# Mutating a minibinder against a BRCT domain-containing protein

The target is a BRCT domain-containing protein from Ignavibacteria.

Target sequence: MFSKIIKISLFLFFAASVTNFAQDKLGNDTVDNLVNKLKQKVLLNDTQVKEVTLILSKYSASEKDEVNNIEKKIKKLLDARQKIKFEIIKKDWLKEVIESLE

Starting minibinder sequence: SYSDEEIDAIFEKQADLFFKAAIAFVSGEWSEEFDDLSEAQSKFIAFVLRKHGEKVESREITREEIREAFHEFLEQNPELAEQFAIDAANQ

Predicted starting complex, target first:
């Protein structure tokens, strides 16, 4: 009886967590589209693509006003020339990230 | 805040770097000397490339045009002036 209650509680917690993420996060196809656009404009390598995908996958509607945090996290991955490429296009790209959560 | 004369002095310490970095960017001849650009320097070089990209690509951009862009950039981004002053001192 005790183990069944614990298993049900863990399941409900896990299901609620998954439901919350699905409701207020970017969809996988949207993340892939945004990352691919950034890859093409900044010339990301494969490691950088994986890291940006992770950053965007964790971004949520409750963090929408924290777009500066996304910018800072991405810039840490970039070399100097990529940073300049990002500065050139970032206003439009970050706007698209924000609008994708609407 | 900084006077126009102070801004010009700050610019002059970095002018060759700005000019060379913009040219290196468009030519693809990027070198290790540009690996240590500050956040402010990178933002300004991107501003020059957005505003004067065609002149940079054709090598027609002048030092005076980059100086005028520097004043304009600091009018739009006054919070960056102190970082440029620090960068100038490190040249």
């Amino acid at each position: 009886m005790f183990s069944k209650i614990i298993k049900i509680s863990l399941f409900l917690f896990f299901a609620a967590s998954v439901t919350n993420f699905a409701q207020d996060k970017l969809g996988n196809d949207t993340v892939d589209n945004l990352v691919n656009k950034l890859k093409q404009k900044v010339l990301l390598n494969d490691t950088q693509v994986k890291e940006v995908t992770l950053i965007l996958s964790k971004y949520s509607a409750s963090e929408k006003d924290e777009v500066n945090n996304i910018e800072k996290k991405i810039k840490k991955l970039l070399d100097a020339r990529q940073k300049i490429k990002f500065e050139i296009i970032k206003k439009d790209w970050l706007k698209e990230v924000i609008e994708s959560l609407e | 805040s900084y006077s126009d004369e102070e801004i010009d002095a700050i610019f002059e310490k970095q002018a060759d770097l700005f000019f060379k970095a913009a040219i290196a960017f468009v030519s693809g001849e990027w070198s290790e000397e540009f690996d240590d650009l500050s956040e402010a320097q990178s933002k300004f070089i991107a501003f020059v490339l957005r505003k004067h990209g065609e002149k940079v690509e054709s090598r027609e951009i002048t030092r005076e045009e980059i100086r005028e862009a520097f004043h304009e950039f600091l009018e739009q981004n006054p919070e960056l002036a102190e970082q440029f002053a620090i960068d100038a001192a490190n040249q």

All structures and binding changes described here are computed predictions, not laboratory measurements.

1. The mutant p.Ser42Val outperforms the starting design in silico. Ser42, in the binder's second helix, only grazes target Ile84, whereas valine packs against both Lys83 and Ile84 of the target. A small hydrophobic side chain probably suits this nonpolar surface better than a hydroxyl does. The mutant becomes the working design.

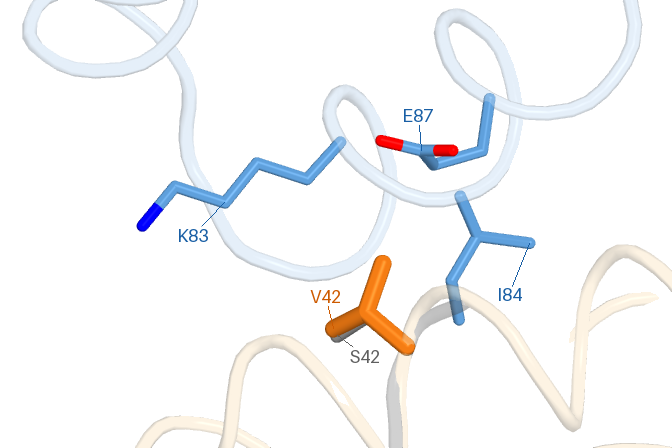
The p.Ser42Val site, with the old side chain in gray, the new one in orange, and target Lys83, Ile84 and Glu87 in blue. Throughout, dashed lines are the polar contacts of just the one model drawn; the discussion ignores those that don't recur across predictions.

2. With p.Phe19Met, predicted affinity is essentially unchanged. Neither side chain makes a lasting contact with the target from this position in the binder's first helix, which may be why the exchange matters so little. The working design keeps Phe19.

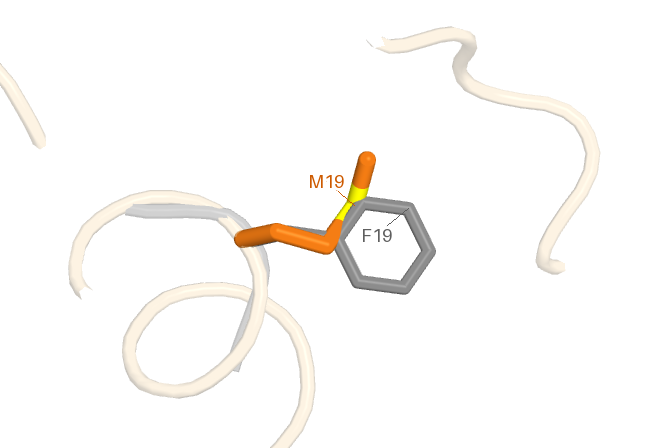
The p.Phe19Met site, with no target residue near enough to draw.

3. The mutation p.Ala46Trp makes predicted affinity fall sharply. Ala46, in the binder's second helix, rests against target Glu87, and with tryptophan there the binder can no longer be placed reliably. The helix probably lies too close to the target to admit an indole ring, and alanine stays.

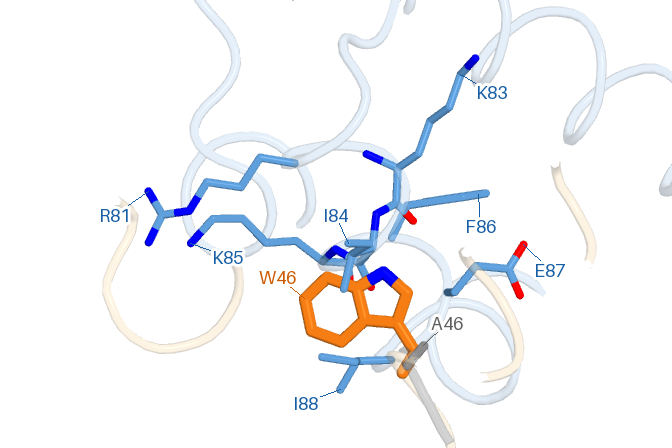
The p.Ala46Trp mutant laid onto the earlier design's pose, near target residues including Ile84, Glu87 and Ile88.

4. The triple mutant p.Asp35Glu/p.Gly53Arg/p.Arg63Glu outperforms the working design in silico. In the binder's loop, Asp35 only brushes target Ala80. Glutamate, one methylene longer, hydrogen-bonds to the Ala80 backbone, although it also approaches the like charge of target Asp79. Binder positions 53 and 63, in the second and third helices, have no stable target contact before or after. The new bond is a plausible cause but is not tested alone, and all three mutations are carried forward.

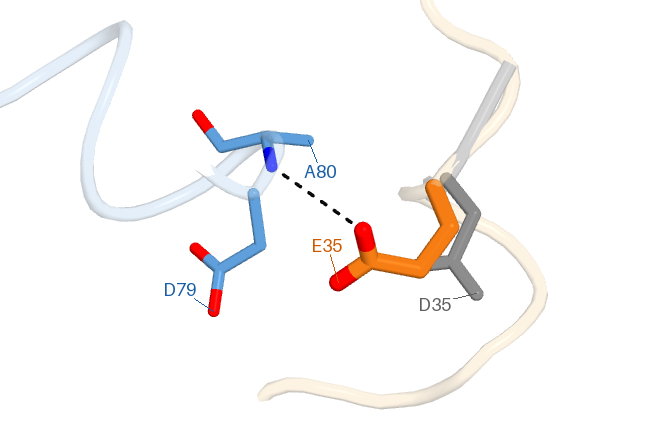
The p.Asp35Glu site beside target Asp79 and Ala80.

5. For p.Phe25Asp/p.Lys43Gln/p.Ala46Gly, predicted affinity falls steeply. Phe25, in the binder's first helix, normally lies across target Arg81, Ile84, Lys85 and Ile88, while binder Lys43 and Ala46 meet target Glu87. The mutant yields no dependable complex and is dropped. Loss of the ring's packing and glycine's tendency to loosen a helix may both contribute.

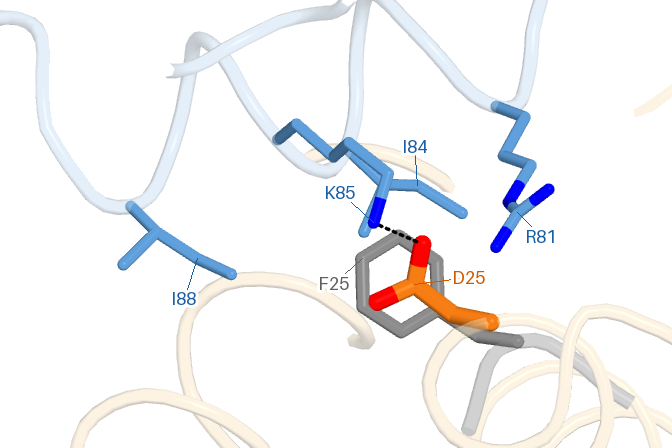
The p.Phe25Asp site with target Arg81, Ile84, Lys85 and Ile88.

6. The mutant p.Glu35Lys/p.Leu37His/p.Lys43Glu underperforms badly in silico. It replaces the glutamate that bonds to target Ala80 and a loop leucine that skims target Ile84. The reversal at binder position 43 looks favorable on charge alone, since Lys43 sits near target Lys75 and Lys90, but it also puts an acid beside target Glu87. With no trustworthy binding geometry, the three effects cannot be separated, and none of the mutations is kept.

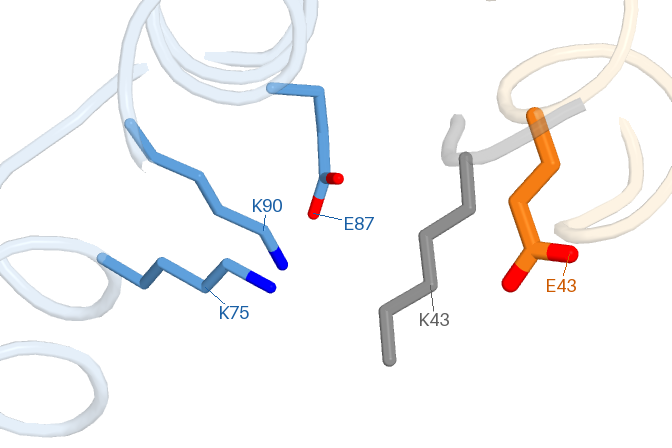
The p.Lys43Glu site among target Lys75, Glu87 and Lys90.

7. After p.Gln76Glu, predicted affinity holds steady. This position in the binder's third helix does not engage the target with either residue. Elsewhere, binder Arg50 loses its hydrogen bond to the backbone of target Glu87, which suggests that this bond contributes little. Gln76 is retained.

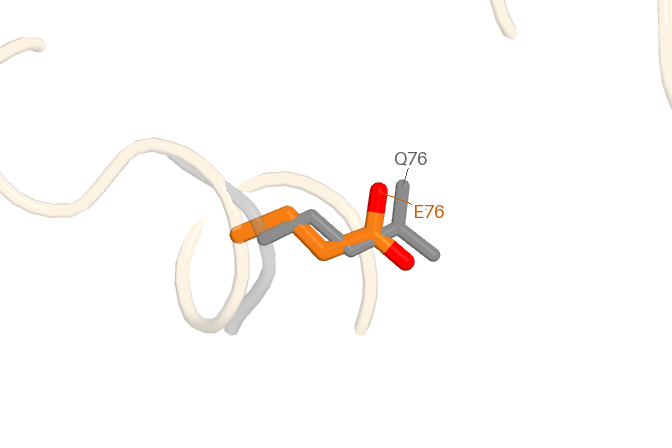
The p.Gln76Glu site, with no target residue within drawing distance.

8. The single mutant p.Val42Asn underperforms by a wide margin in silico. Asparagine still meets target Ile84 but gives up target Lys83, and binder Glu35 loses its bond to target Ala80. A new contact between binder Ala46 and target Ile88 does not compensate. Valine, which stays, has now fared better than both serine and asparagine, implying that this site prefers a nonpolar group.

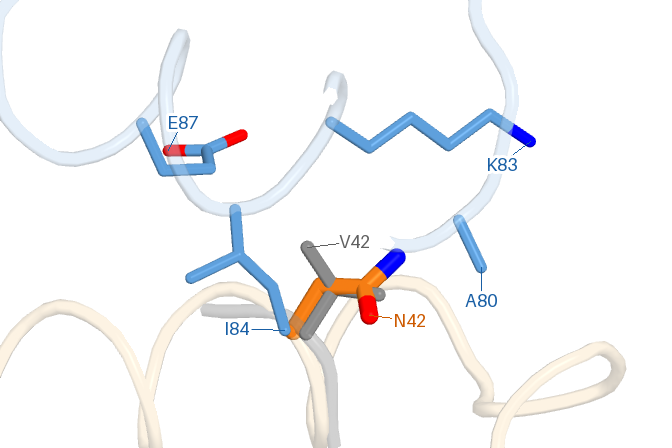
The p.Val42Asn site with target Ala80, Lys83, Ile84 and Glu87.

9. With p.Phe25Leu/p.Glu35Asp, predicted affinity falls. Leucine preserves packing against target Arg81, Ile84 and Lys85, but the contact with Ile88 and the backbone hydrogen bond to Arg81 disappear. The shorter acid at binder position 35 again fails to bond with target Ala80. Either loss could account for the decline, and the pair is set aside.

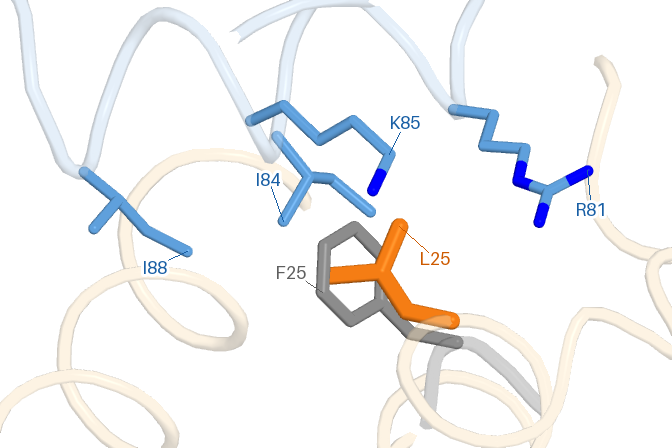
The p.Phe25Leu site facing target Arg81, Ile84, Lys85 and Ile88.

10. The combination p.Gly28Asp/p.Val42Leu/p.Ala46Tyr brings a large fall in predicted affinity. Gly28, in the binder's loop, lies at the edge of target Arg81, while binder Val42 and Ala46 fit against target Lys83, Ile84 and Glu87. No convincing complex emerges, and the mutant is discarded. Tyrosine may crowd the interface as tryptophan seems to, so the result says little about Leu42 or Asp28 individually.

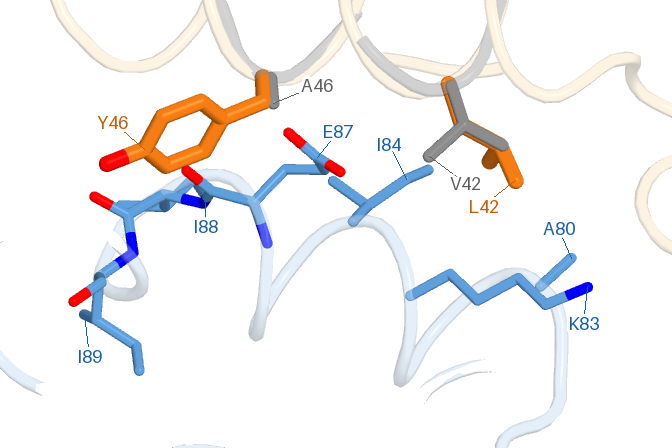
The p.Val42Leu/p.Ala46Tyr sites laid onto the earlier design's pose, near target residues including Lys83, Ile84, Glu87 and Ile88.

11. The double mutant p.Glu35Arg/p.Ala46Gly strongly underperforms in silico. It removes both the carboxylate that bonds to target Ala80 and the methyl group that touches target Glu87, and its position on the target is uncertain. Glycine may offer too little at binder position 46, where aromatic rings seem too large, though the loop mutation could equally be responsible. Neither is adopted.

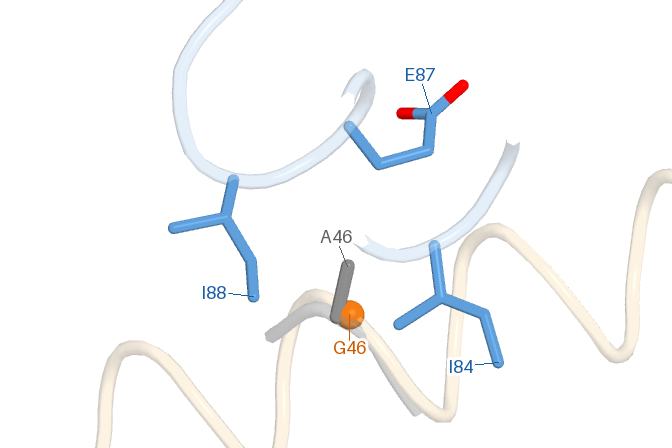
The p.Ala46Gly site with target Ile84, Glu87 and Ile88.

12. With p.Ala21Val/p.Phe25Glu, predicted affinity rises. Both positions lie in the binder's first helix. Glu25 gives up the ring's broad packing but keeps the backbone hydrogen bond to target Arg81 and the contact with target Lys85, with which it now forms a salt bridge. Val21 just reaches target Ile84, where alanine has no consistent contact. An acid is chemically suited to this basic patch, but the gain belongs to the pair, and both enter the working design.

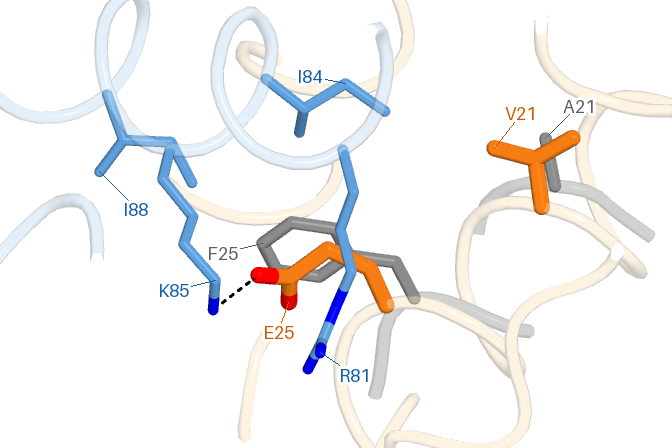
The p.Ala21Val/p.Phe25Glu sites with target Arg81, Ile84, Lys85 and Ile88.

13. For p.Glu25Lys/p.Leu37His/p.Glu39Asp, predicted affinity falls far below that of the working design. Two salt bridges are at stake, from binder Glu25 to target Lys85 and from Glu39, in the binder's second helix, to target Lys75. Lysine plausibly turns the first into a repulsion, aspartate may be too short for the second, and histidine alters the loop near target Ile84. The modelled complex is too uncertain to confirm any of this, and the mutant is rejected.

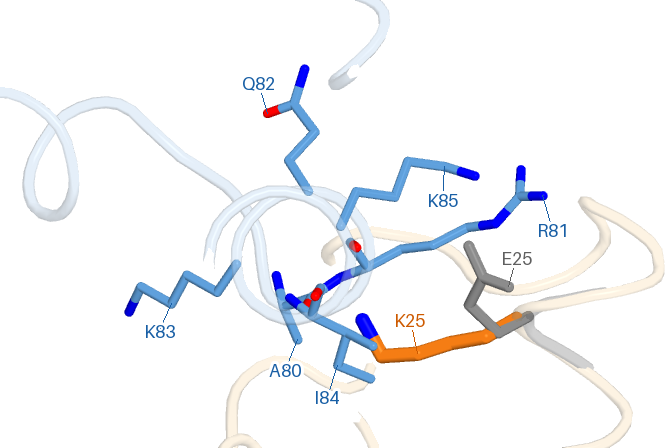
The p.Glu25Lys site laid onto the earlier design's pose, beside target Ala80 through Lys85.

14. The mutant p.Glu25Met performs on a par with the working design in silico. Methionine forms neither the salt bridge nor the backbone hydrogen bond, but lies along target Arg81, Ile84 and Lys85, while binder Trp30 loses its packing against Ile84. Nonpolar contact can apparently stand in for charge pairing here. Glu25 remains in place.

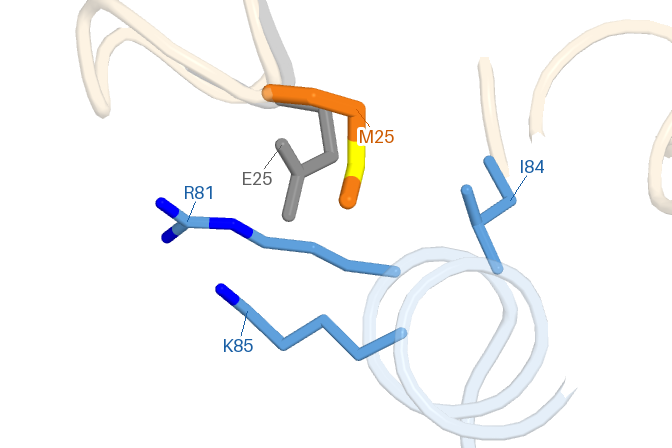
The p.Glu25Met site against target Arg81, Ile84 and Lys85.

15. The pair p.Phe34Trp/p.Leu37Val leaves predicted affinity about where it is. In the binder's loop, either ring at position 34 only skims target Ala80, and position 37 trades a glancing contact with target Ile84 for one with Ala80. Binder Glu35 gains packing against Ala80 without evident benefit. These peripheral sites seem to tolerate conservative changes, which are not carried forward.

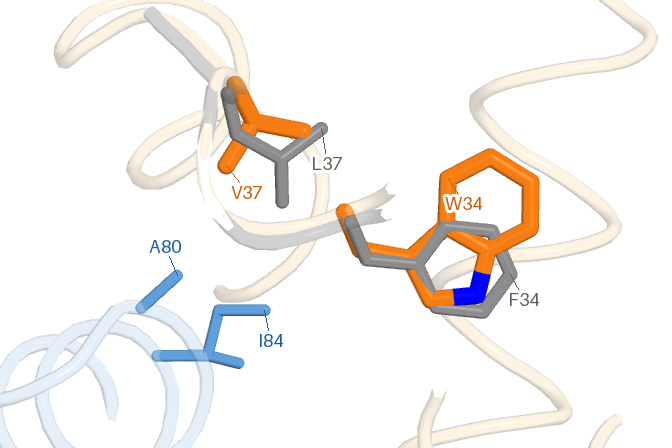
The p.Phe34Trp/p.Leu37Val sites near target Ala80 and Ile84.

16. The mutant p.Ala24Ser/p.Leu49Pro/p.Arg50Met underperforms severely in silico. In the binder's second helix, Pro49 largely loses leucine's hold on target Ile88, although Met50 still packs there as arginine does. Binder Ser24 loses alanine's faint contact with target Arg81. Its neighbor Glu25 gains a salt bridge to Arg81 but loses its backbone hydrogen bond and its packing against target Lys85. Distortion of the helix by proline is a likely contributor, and the working design stands.

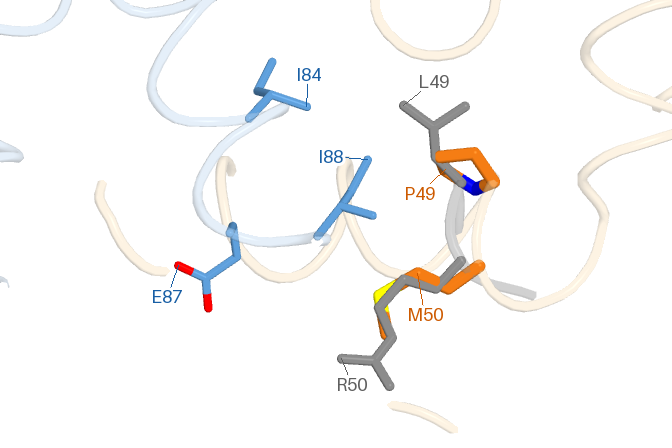
The p.Leu49Pro/p.Arg50Met sites with target Ile84, Glu87 and Ile88.

17. With p.Glu35Arg/p.Leu49Phe/p.Arg50Val, predicted affinity falls heavily. Binder Phe49 and Val50 both still meet target Ile88, but Arg35 makes no hydrogen bond to target Ala80. Binder Glu25 adds a salt bridge to target Arg81, while binder Glu39 comes near the like charge of target Glu87. The lost bond and new repulsion may matter, though the contacts do not fully explain so large a fall. The mutations are not kept.

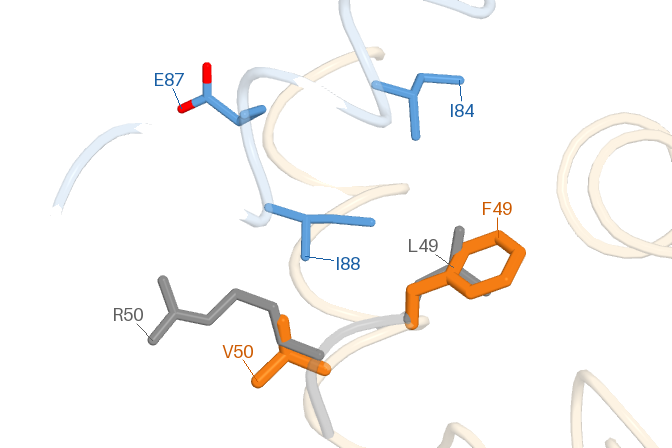
The p.Leu49Phe/p.Arg50Val sites beside target Ile84, Glu87 and Ile88.

18. The mutant p.Trp30Tyr/p.Phe34Tyr/p.Leu49Asn greatly underperforms in silico. Trp30, in the binder's loop, covers target Ala80, Arg81 and Ile84, and Tyr30 holds none of them. Binder Tyr34 takes over the first two, but Asn49 scarcely reaches target Ile88, and binder Glu35 loses its hydrogen bond. Poorer coverage of the two target isoleucines is a reasonable explanation, and the mutant is abandoned.

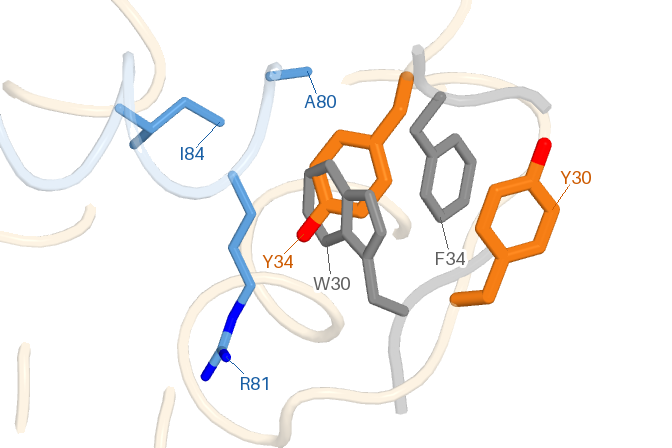
The p.Trp30Tyr/p.Phe34Tyr sites with target Ala80, Arg81 and Ile84.

19. For p.Glu25Ala/p.Glu35Arg/p.Lys43His, predicted affinity falls sharply. The mutations remove the acids that engage target Lys85 and Ala80, along with the lysine that lies against target Glu87. No reliable arrangement of the two proteins is found, so the cause cannot be assigned to one position. The working design is unchanged.

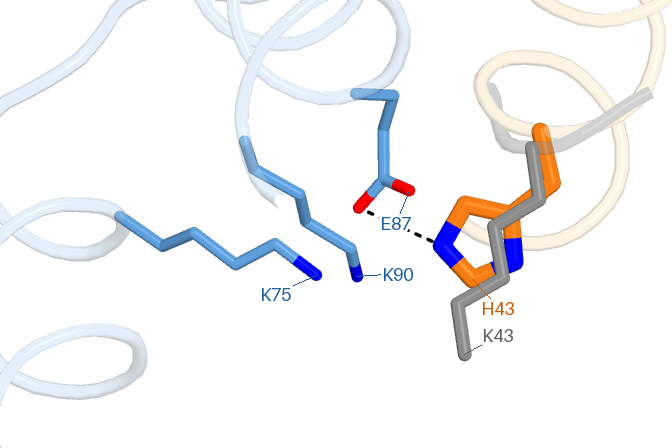
The p.Lys43His site among target Lys75, Glu87 and Lys90.

The best design overall is mutant 12, which carries p.Ala21Val/p.Phe25Glu/p.Asp35Glu/p.Ser42Val/p.Gly53Arg/p.Arg63Glu. It far outperforms the starting design in silico, and its interface is predicted with confidence.

Final sequence: SYSDEEIDAIFEKQADLFFKVAIAEVSGEWSEEFEDLSEAQVKFIAFVLRKHREKVESREITEEEIREAFHEFLEQNPELAEQFAIDAANQ

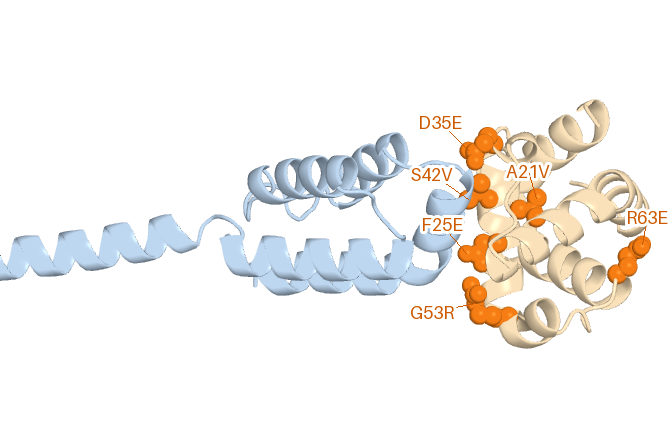
The whole final complex, with the target in pale blue, the binder in pale orange, and side chains that differ from the start as orange spheres.

The predictions favor a binder that covers target Ile84 and Ile88 with nonpolar side chains and places polar partners around them. The clearest evidence, from single mutations, concerns the binder's second helix: position 42 does best with hydrophobic valine against target Lys83 and Ile84, and position 46 with small alanine against target Glu87. Binder Trp30 and Ile45 also cover Ile84, and Leu49 and Arg50 cover Ile88, although none of these four is tested alone.

Around this patch, the predictions favor glutamate at binder position 35, long enough to reach the backbone of target Ala80. Every mutant that replaces it fares worse, though always with other mutations present. Binder position 25 accepts either glutamate, which pairs with target Lys85, or methionine, which packs there instead. The best design also keeps binder Glu39 paired with target Lys75 and binder Lys43 against target Glu87.

The predictions argue most directly against serine or asparagine at binder position 42 and a bulky ring at 46. On the weaker evidence of combined mutations, they also disfavor positive charge at 25 or 35, glycine at 46, proline or asparagine at 49, and the loss of Trp30. Single changes away from the interface, at binder positions 19 and 76, leave predicted affinity much the same.